# Nanobody changes against a DUF4258 domain

The target was a DUF4258 domain-containing protein from the DPANN group of archaea; the sequence used may be just one domain of it.

Target sequence: MKIINIEMHAFFRMIERGQRYGLDYIETKERAFNTVRSGRFAARKHLSKKHKTYCSYFSDNLSFFVVCLERDDKILIKTVIIEEGKE

Starting nanobody: QVQLVESGGGPVEAGGSLRLSCAASGRTSSRRVTAWFRQAPGKEREFLSVLFWSNGFTSIADSVKGRFTMSRDPAKITVYLQMNGLKPEDTAVYYCAAFNLSGGDYDTVIDAKVDWGQGTQVTVSS

Structure prediction before any mutation:
Amino acid sequence: MKIINIEMHAFFRMIERGQRYGLDYIETKERAFNTVRSGRFAARKHLSKKHKTYCSYFSDNLSFFVVCLERDDKILIKTVIIEEGKE
Amino acid sequence: QVQLVESGGGPVEAGGSLRLSCAASGRTSSRRVTAWFRQAPGKEREFLSVLFWSNGFTSIADSVKGRFTMSRDPAKITVYLQMNGLKPEDTAVYYCAAFNLSGGDYDTVIDAKVDWGQGTQVTVSS
């Protein structure tokens, strides 16, 4: 089981993005981390080819896209994108 | 462990200013991130600003950018929130929070333990 990390600046940017949609910072963090654990692999290509993106859709009509770098023992979240609607 | 004490809140008229302080004790400063949040009655906590002690970088949420600024006094291990042009919608309890950072190859957050202060009330009258 890989450890999931997030860069410090990305963490606070994610929190701000979530609060624009009315999410508390805890909920935003939990959705992002759960998207890496349980989300589907998405081939969305807006970053470099070395990144992997996981996607989840939530009942309040929000999609989370979590862009990661994966290593042998850890996953590093690089950015979290939140959009209205299902992709 | 970090103990946090906020001060500087109180009543203020619309258009006025306040400077909030957050005094900290018992922490290692080089790895600390201190943030300001606020919570109005019936609303979720709102992130306002963050300061990275290692390099002094700050970031301010868009909702208050241009009106609020964050700063520090390293000699006192204190952070400040300068609030200008206050509006009734700024009425809330203001909290400082210390995010515990985990080491590694980056300045990263694994399972941030957050130490919260007791909060200081800001009430902006119209």
């Amino acid at each position: 089981m890989k450890i999931i990390n997030i860069e410090m600046h990305a963490f606070f940017r994610m929190i701000e993005r979530g609060q624009r949609y009315g999410l508390d910072y805890i909920e935003t963090k939990e959705r992002a981390f759960n998207t890496v654990r349980s989300g589907r692999f998405a081939a969305r290509k807006h970053l470099s080819k070395k990144h992997k993106t996981y996607c989840s859709y939530f009942s309040d009509n929000l999609s989370f896209f979590v862009v990661c770098l994966e290593r042998d023992d850890k996953i590093l979240i690089k950015t979290v994108i939140i959009e209205e609607g299902k992709e | 462990q970090v103990q946090l004490v906020e001060s500087g809140g109180g009543p203020v008229e619309a258009g006025g200013s306040l400077r909030l302080s957050c005094a900290a004790s018992g922490r290692t400063s080089s790895r600390r991130v201190t943030a300001w949040f606020r919570q109005a009655p019936g609303k979720e906590r709102e992130f306002l600003s963050v300061l990275f002690w290692s390099n002094g970088f700050t970031s301010i949420a868009d909702s208050v950018k241009g009106r609020f600024t964050m700063s520090r006094d390293p000699a006192k291990i204190t952070v400040y929130l300068q609030m200008n042009g206050l509006k009734p919608e700024d009425t809330a309890v203001y909290y400082c929070a210390a995010f515990n950072l985990s080491g590694g190859d980056y300045d990263t957050v694994i399972d941030a333990k957050v130490d919260w202060g007791q909060g200081t009330q800001v009430t902006v009258s119209s």

Residues are numbered sequentially along each chain, not by an antibody scheme. All structures and binding effects here were computed from modelled interfaces, and none was measured.

The site combined a helical face, including target M8, F11, F12, I15 and Y25, with a strand and loop running from target I3 to E7. The nanobody covered the face with framework and CDR side chains, while CDR3 lay along the strand. Each trial changed the template, the best design so far, and was compared with it. Changes always refer to nanobody residues.

## Trial 1

D107M + T108V + I110D was predicted to destabilize the complex strongly. In the template's CDR3, D107 made a backbone hydrogen bond with target M8, T108 rested on target N5, and I110 on target I3 and N5. The variant had no reliable pose, so its contacts were unknown. The starting design remained the template.

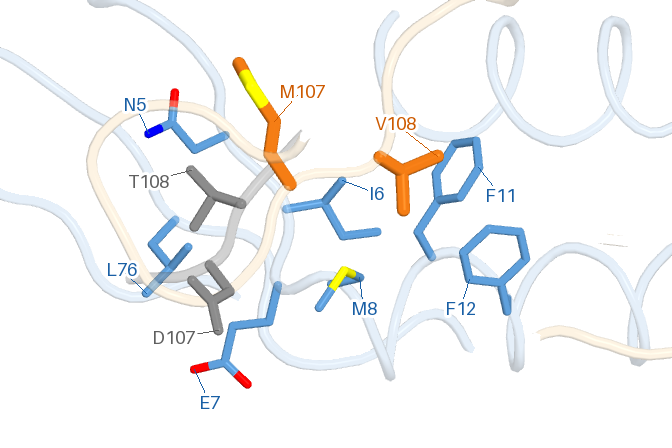
D107M + T108V near target N5, E7 and M8, with old side chains gray, new ones orange and target residues blue. Here and below, any dashes link polar atoms that lie close in one sampled model; the text counts only contacts that most of the models share.

## Trial 2

R31S + N100D + I110V also gave a large predicted destabilization. Neither R31 in CDR1 nor N100 in CDR3 had held a lasting target contact, while valine shortened the side chain lying against target I3 and N5. The model could not place this variant with confidence, leaving the cause open.

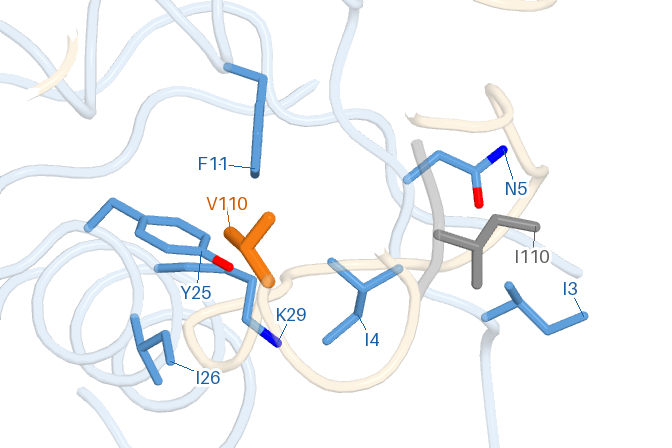
I110V with target I3, I4 and N5.

## Trial 3

T108V + I110D was predicted to leave the complex far less stable. This repeated trial 1 without D107M, so the methionine was not needed for the loss. Both changes altered residues beside target N5, removing a hydroxyl and adding a charge, but no dependable pose showed which mattered.

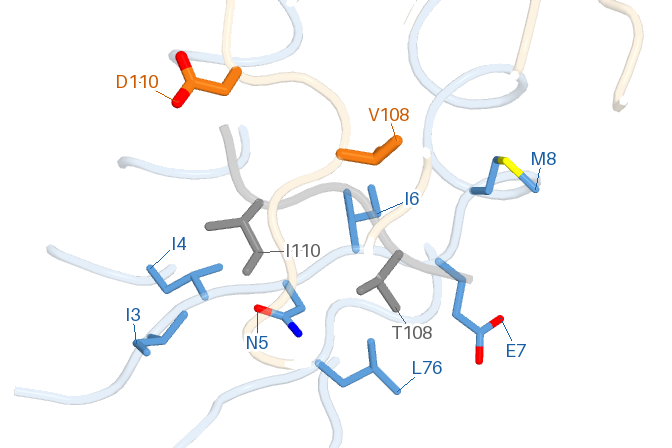
T108V + I110D beside target I3, N5 and I6.

## Trial 4

For F52L + Y106F + I110K, the prediction was a sharp drop in stability. F52 in CDR2 had covered target M8, H9 and F12, whereas Y106 only grazed target L76. The changes removed an aromatic ring and a hydroxyl and put a charge where I110 had met target I3. The pose was uncertain.

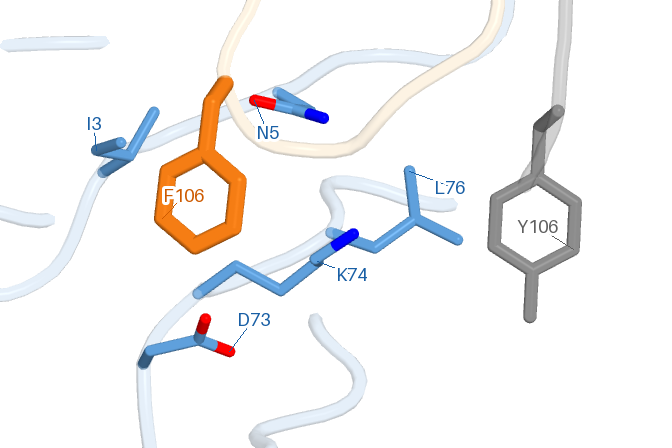
Y106F near target N5, K74 and L76.

## Trial 5

V33I + V109P + V114W was predicted to destabilize the complex severely. V33 in CDR1 had sat against target M8 and F12, and V114 brushed target Y25. V109 had contacted target F11 and formed a backbone hydrogen bond with target I6. Proline lacks a backbone NH and might have disturbed that pairing, though no trustworthy pose was available to check.

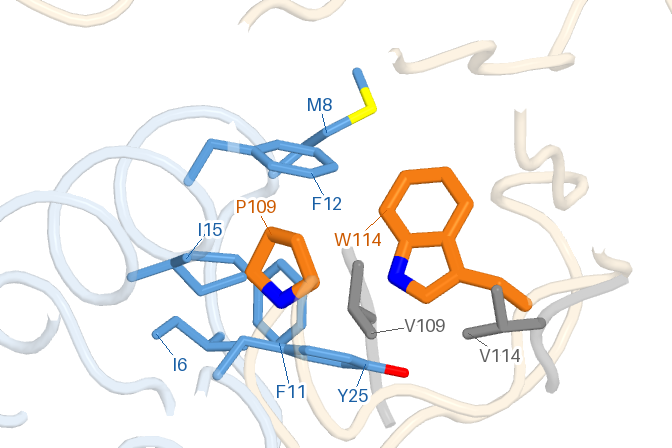
V109P + V114W with target I6, F11 and Y25.

## Trial 6

D107M + T108V brought a large predicted loss of stability. Both positions had lain along target N5 to M8, and the variant's placement was unresolved. T108V was common to trials 1, 3 and 6, which made it a suspect on this template, but it was never tested alone.

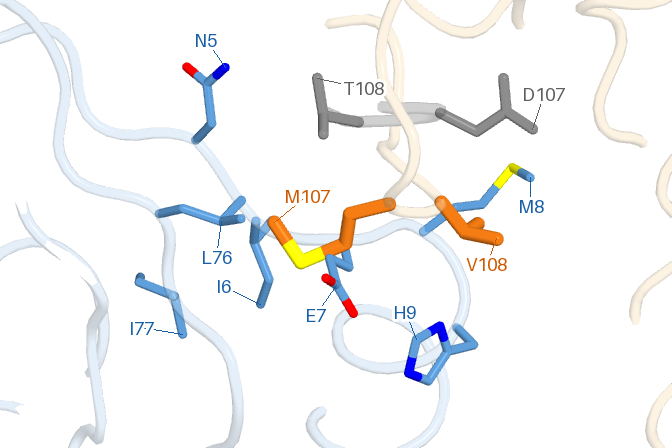
D107M + T108V alongside target N5, E7 and M8.

## Trial 7

G104S + D107N + I110D was predicted to weaken the complex greatly. G104 had no lasting target contact, although replacing glycine can restrict a loop. Asparagine could in principle have kept position 107's backbone bond to target M8, while aspartate removed the hydrophobic side chain beside target I3. No clear pose emerged.

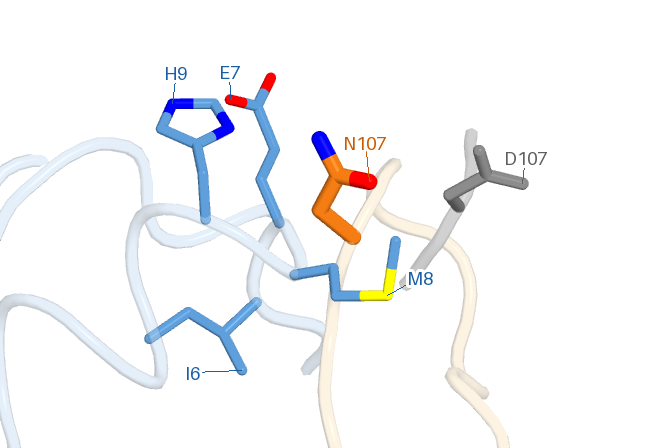
D107N near target I6, E7, M8 and H9.

## Trial 8

With L101I + D105S + I110A, predicted stability fell steeply. In the template, L101 leaned on target M8 and D105 formed a salt bridge with target K74. Serine removed that charge, and alanine offered little surface to target I3 and N5. Without a credible pose, these possible costs could not be separated.

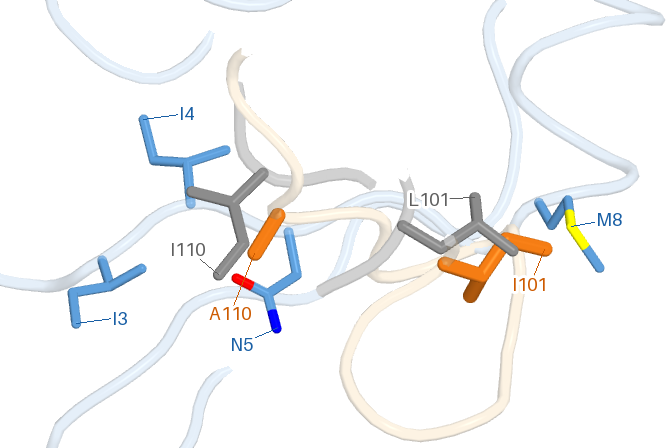
I110A + L101I with target I3, N5 and M8.

## Trial 9

V33I + F52W + I110R was predicted to destabilize the complex heavily. The first two changes enlarged side chains that already met target M8 and F12, so crowding was possible. Arginine put a long, charged group at the position that had faced target I3. The pose was too uncertain to test either explanation.

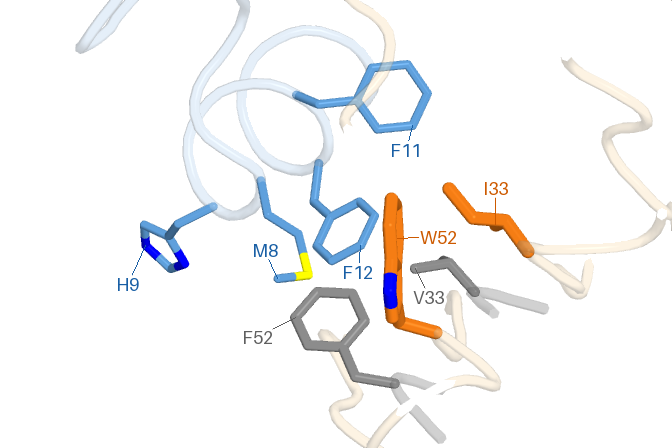
F52W + V33I by target M8, H9, F11 and F12.

## Trial 10

V33Y + D107W + V114F made the modelled complex much less stable. Aromatic rings replaced smaller residues next to target M8, F12 and Y25. Such a hydrophobic face can suit rings, but only where there is room, and this variant found no convincing placement.

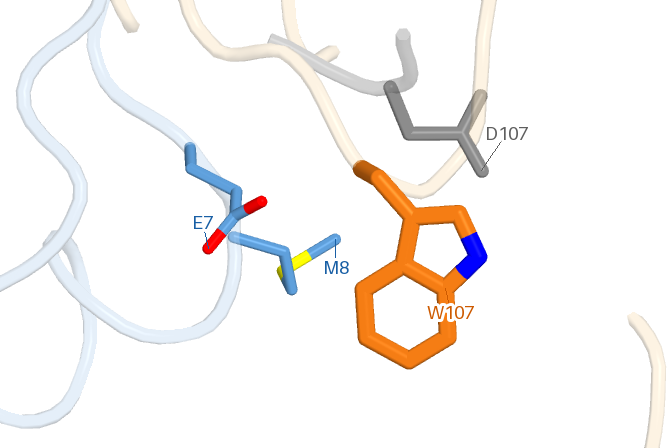
D107W beside target E7 and M8.

## Trial 11

F99L + L101I + D105N was predicted to cause a major destabilization. F99 in CDR3 had spanned target F11, F12 and Y25, an aromatic cluster that leucine would probably cover less well. The other changes reshaped a contact with target M8 and removed the charge paired with target K74. The pose remained ambiguous, and the starting design was still the template.

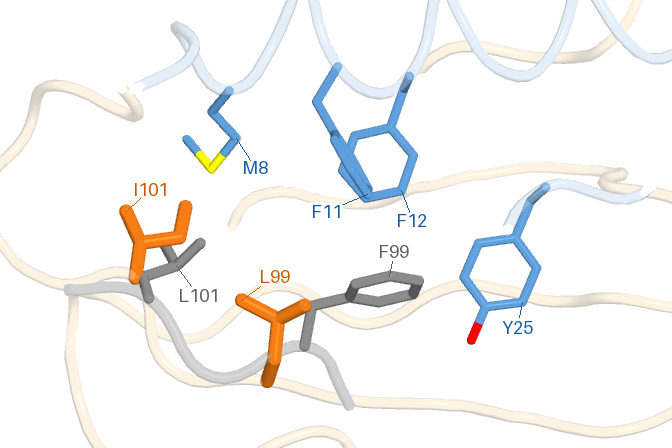
F99L + L101I with target M8, F11, F12 and Y25.

## Trial 12

N100R + D107M was predicted to stabilize the complex. Position 107 exchanged its backbone hydrogen bond with target M8 for packing against that residue, which suited a flexible, nonpolar methionine. R100, like the asparagine before it, held no persistent target contact, but may have influenced the loop's shape. D107M had also appeared in trials 1 and 6, so the gain could not be assigned to it alone. Both changes entered the template.

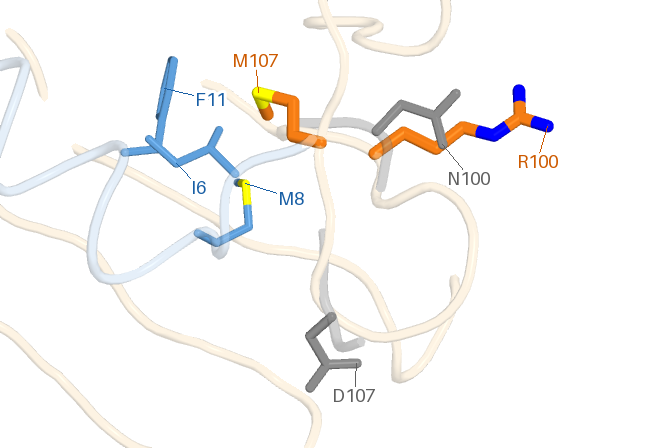
D107M + N100R near target I6, M8 and F11.

## Trial 13

F99I + V109L was predicted to destabilize the complex substantially. F99 had reached target M8, F11, F12 and Y25, whereas isoleucine kept only F12. Position 109 had no regular contact in this template or in the variant, and binder T108 lost its packing on target N5. The missing ring seemed the likeliest cause, and the template was kept.

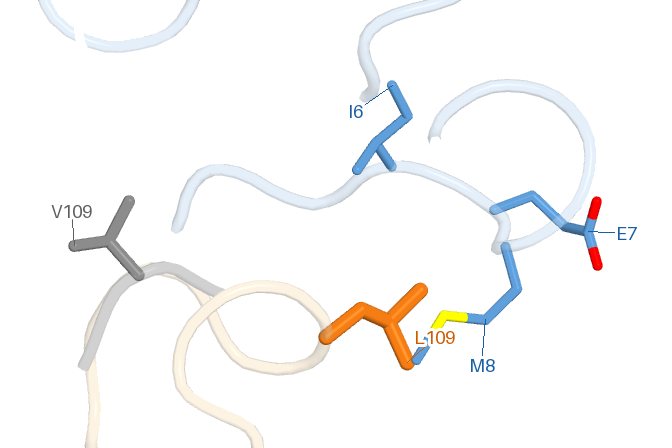
V109L with target I6, E7 and M8.

## Trial 14

F52Q + F57I + I110D produced a predicted stabilization. In CDR2, Q52 kept the contact with target M8 but lost target H9, and I57 only grazed H9, where F57 had packed. I110 no longer had a steady partner in this template, and D110 just reached target R37.

Elsewhere, binder V50 gained target M8, F47 lost target I15, T108 lost its packing on target N5, and D105 approached the like-charged target E7. These contacts did not readily explain the gain. All three changes were carried forward, including I110D, which had been part of unfavorable combinations on the starting design.

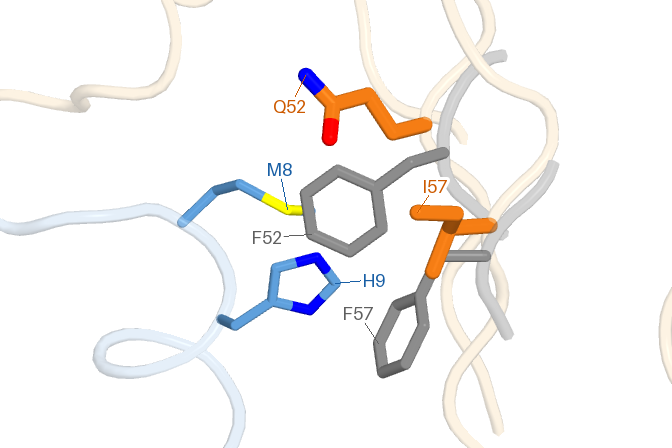
F52Q + F57I beside target M8 and H9.

## Trial 15

F99I + M107Y was predicted to make the complex far less stable. Isoleucine again retained only target F12, giving up F11 and Y25. In the current template, M107 formed a backbone hydrogen bond with target I6 and nestled against target M8 and F11; tyrosine merely skimmed I6. Binder V50 also lost target M8. The rigid tyrosine may have fitted poorly, but either change could have been costly, and neither was kept.

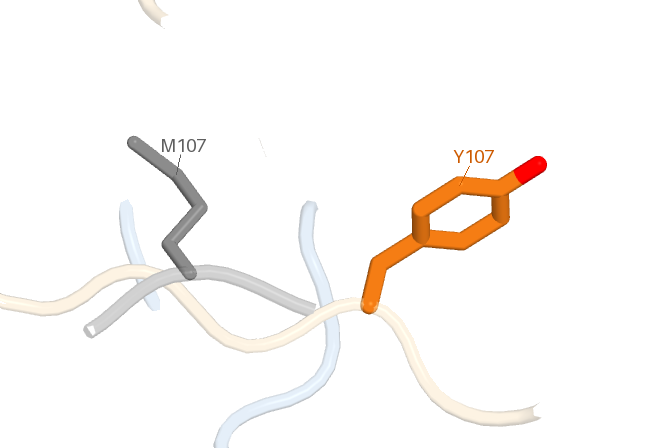
Close-up of M107Y, with no target residue drawn.

## Trial 16

Y106H + V114L led to a large predicted destabilization. Histidine preserved the tyrosine's contacts with target N5, E7 and L76. L114 packed against target Y25, which valine had only brushed, and binder F47 regained target I15. However, binder R45 and F99 both lost Y25, and R45 lost its salt bridge with target D24. The larger leucine may have displaced more useful partners. The template stayed unchanged.

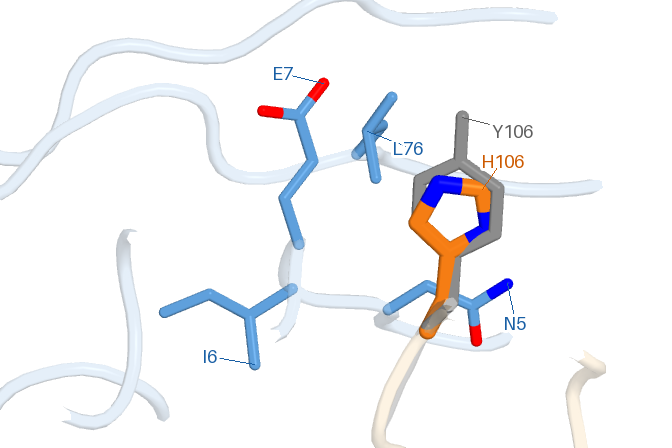
Y106H with target N5, I6, E7 and L76.

## Trial 17

T34L + T108V + V109R was predicted to stabilize the complex. Position 34 in CDR1 had no stable target contact before or after, and position 108 stayed in light contact with target I3, I4, N5 and F33. V109 had rested on target K29 and F33. Arginine kept F33 and added a backbone hydrogen bond to target K29, a salt bridge with target E30 and a hydrogen bond to target N34.

Binder D111 gained a salt bridge with target K29, though it also neared the like-charged target E30, and V50 lost target M8. Arginine's nonpolar stem and charged tip plausibly suited this mixed surface, but its effect was not isolated. All three changes were kept.

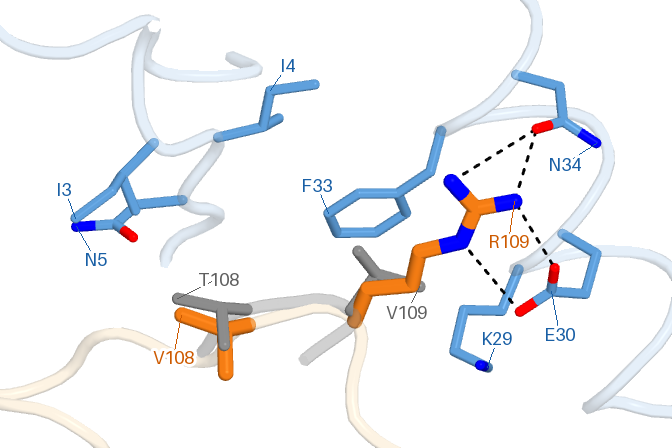
V109R + T108V with target N5, K29, E30, F33 and N34.

## The resulting design

The best design came from trial 17 and carried T34L + F52Q + F57I + N100R + D107M + T108V + V109R + I110D. Its complex was predicted to be far more stable than the starting one, with a confidently modelled interface.

Final sequence: QVQLVESGGGPVEAGGSLRLSCAASGRTSSRRVLAWFRQAPGKEREFLSVLQWSNGITSIADSVKGRFTMSRDPAKITVYLQMNGLKPEDTAVYYCAAFRLSGGDYMVRDDAKVDWGQGTQVTVSS

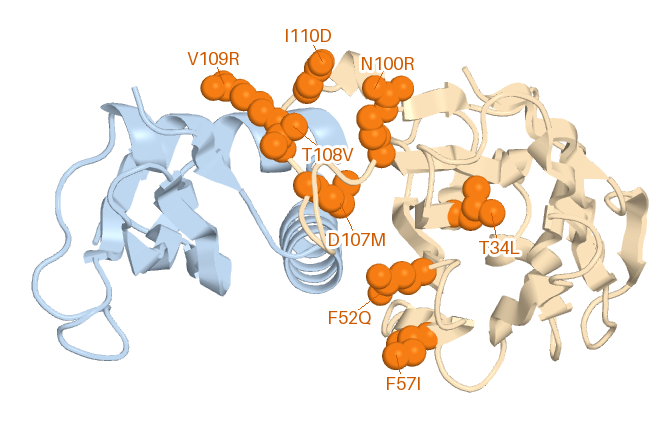
The whole final complex, with the target pale blue, the nanobody pale orange and side chains differing from the start as orange spheres.

## What this target wants from a binder

The predictions favored hydrophobic cover over target M8, F11, F12, I15 and Y25, supplied by binder V33, F37, F47, V50, F99, L101, M107 and W116. Position 99 appeared to need its aromatic ring, since every set that replaced it fared much worse. Position 107 did best with methionine, alongside R100. Along target N5 to M8, the final model used Y106 packing and backbone hydrogen bonds from D105 and M107.

Around that core, the predictions favored complementary charges: binder R45 with target D24, D62 with target R20, R109 with target E30, and D111 with target K29.

Combinations to avoid included those with larger residues at binder positions 33 or 114, or with tryptophan or tyrosine at 107. These were lessons from grouped changes, and context mattered: T108V and I110D appeared in strongly disfavored sets at first and were accepted only after CDR3's modelled contacts had shifted.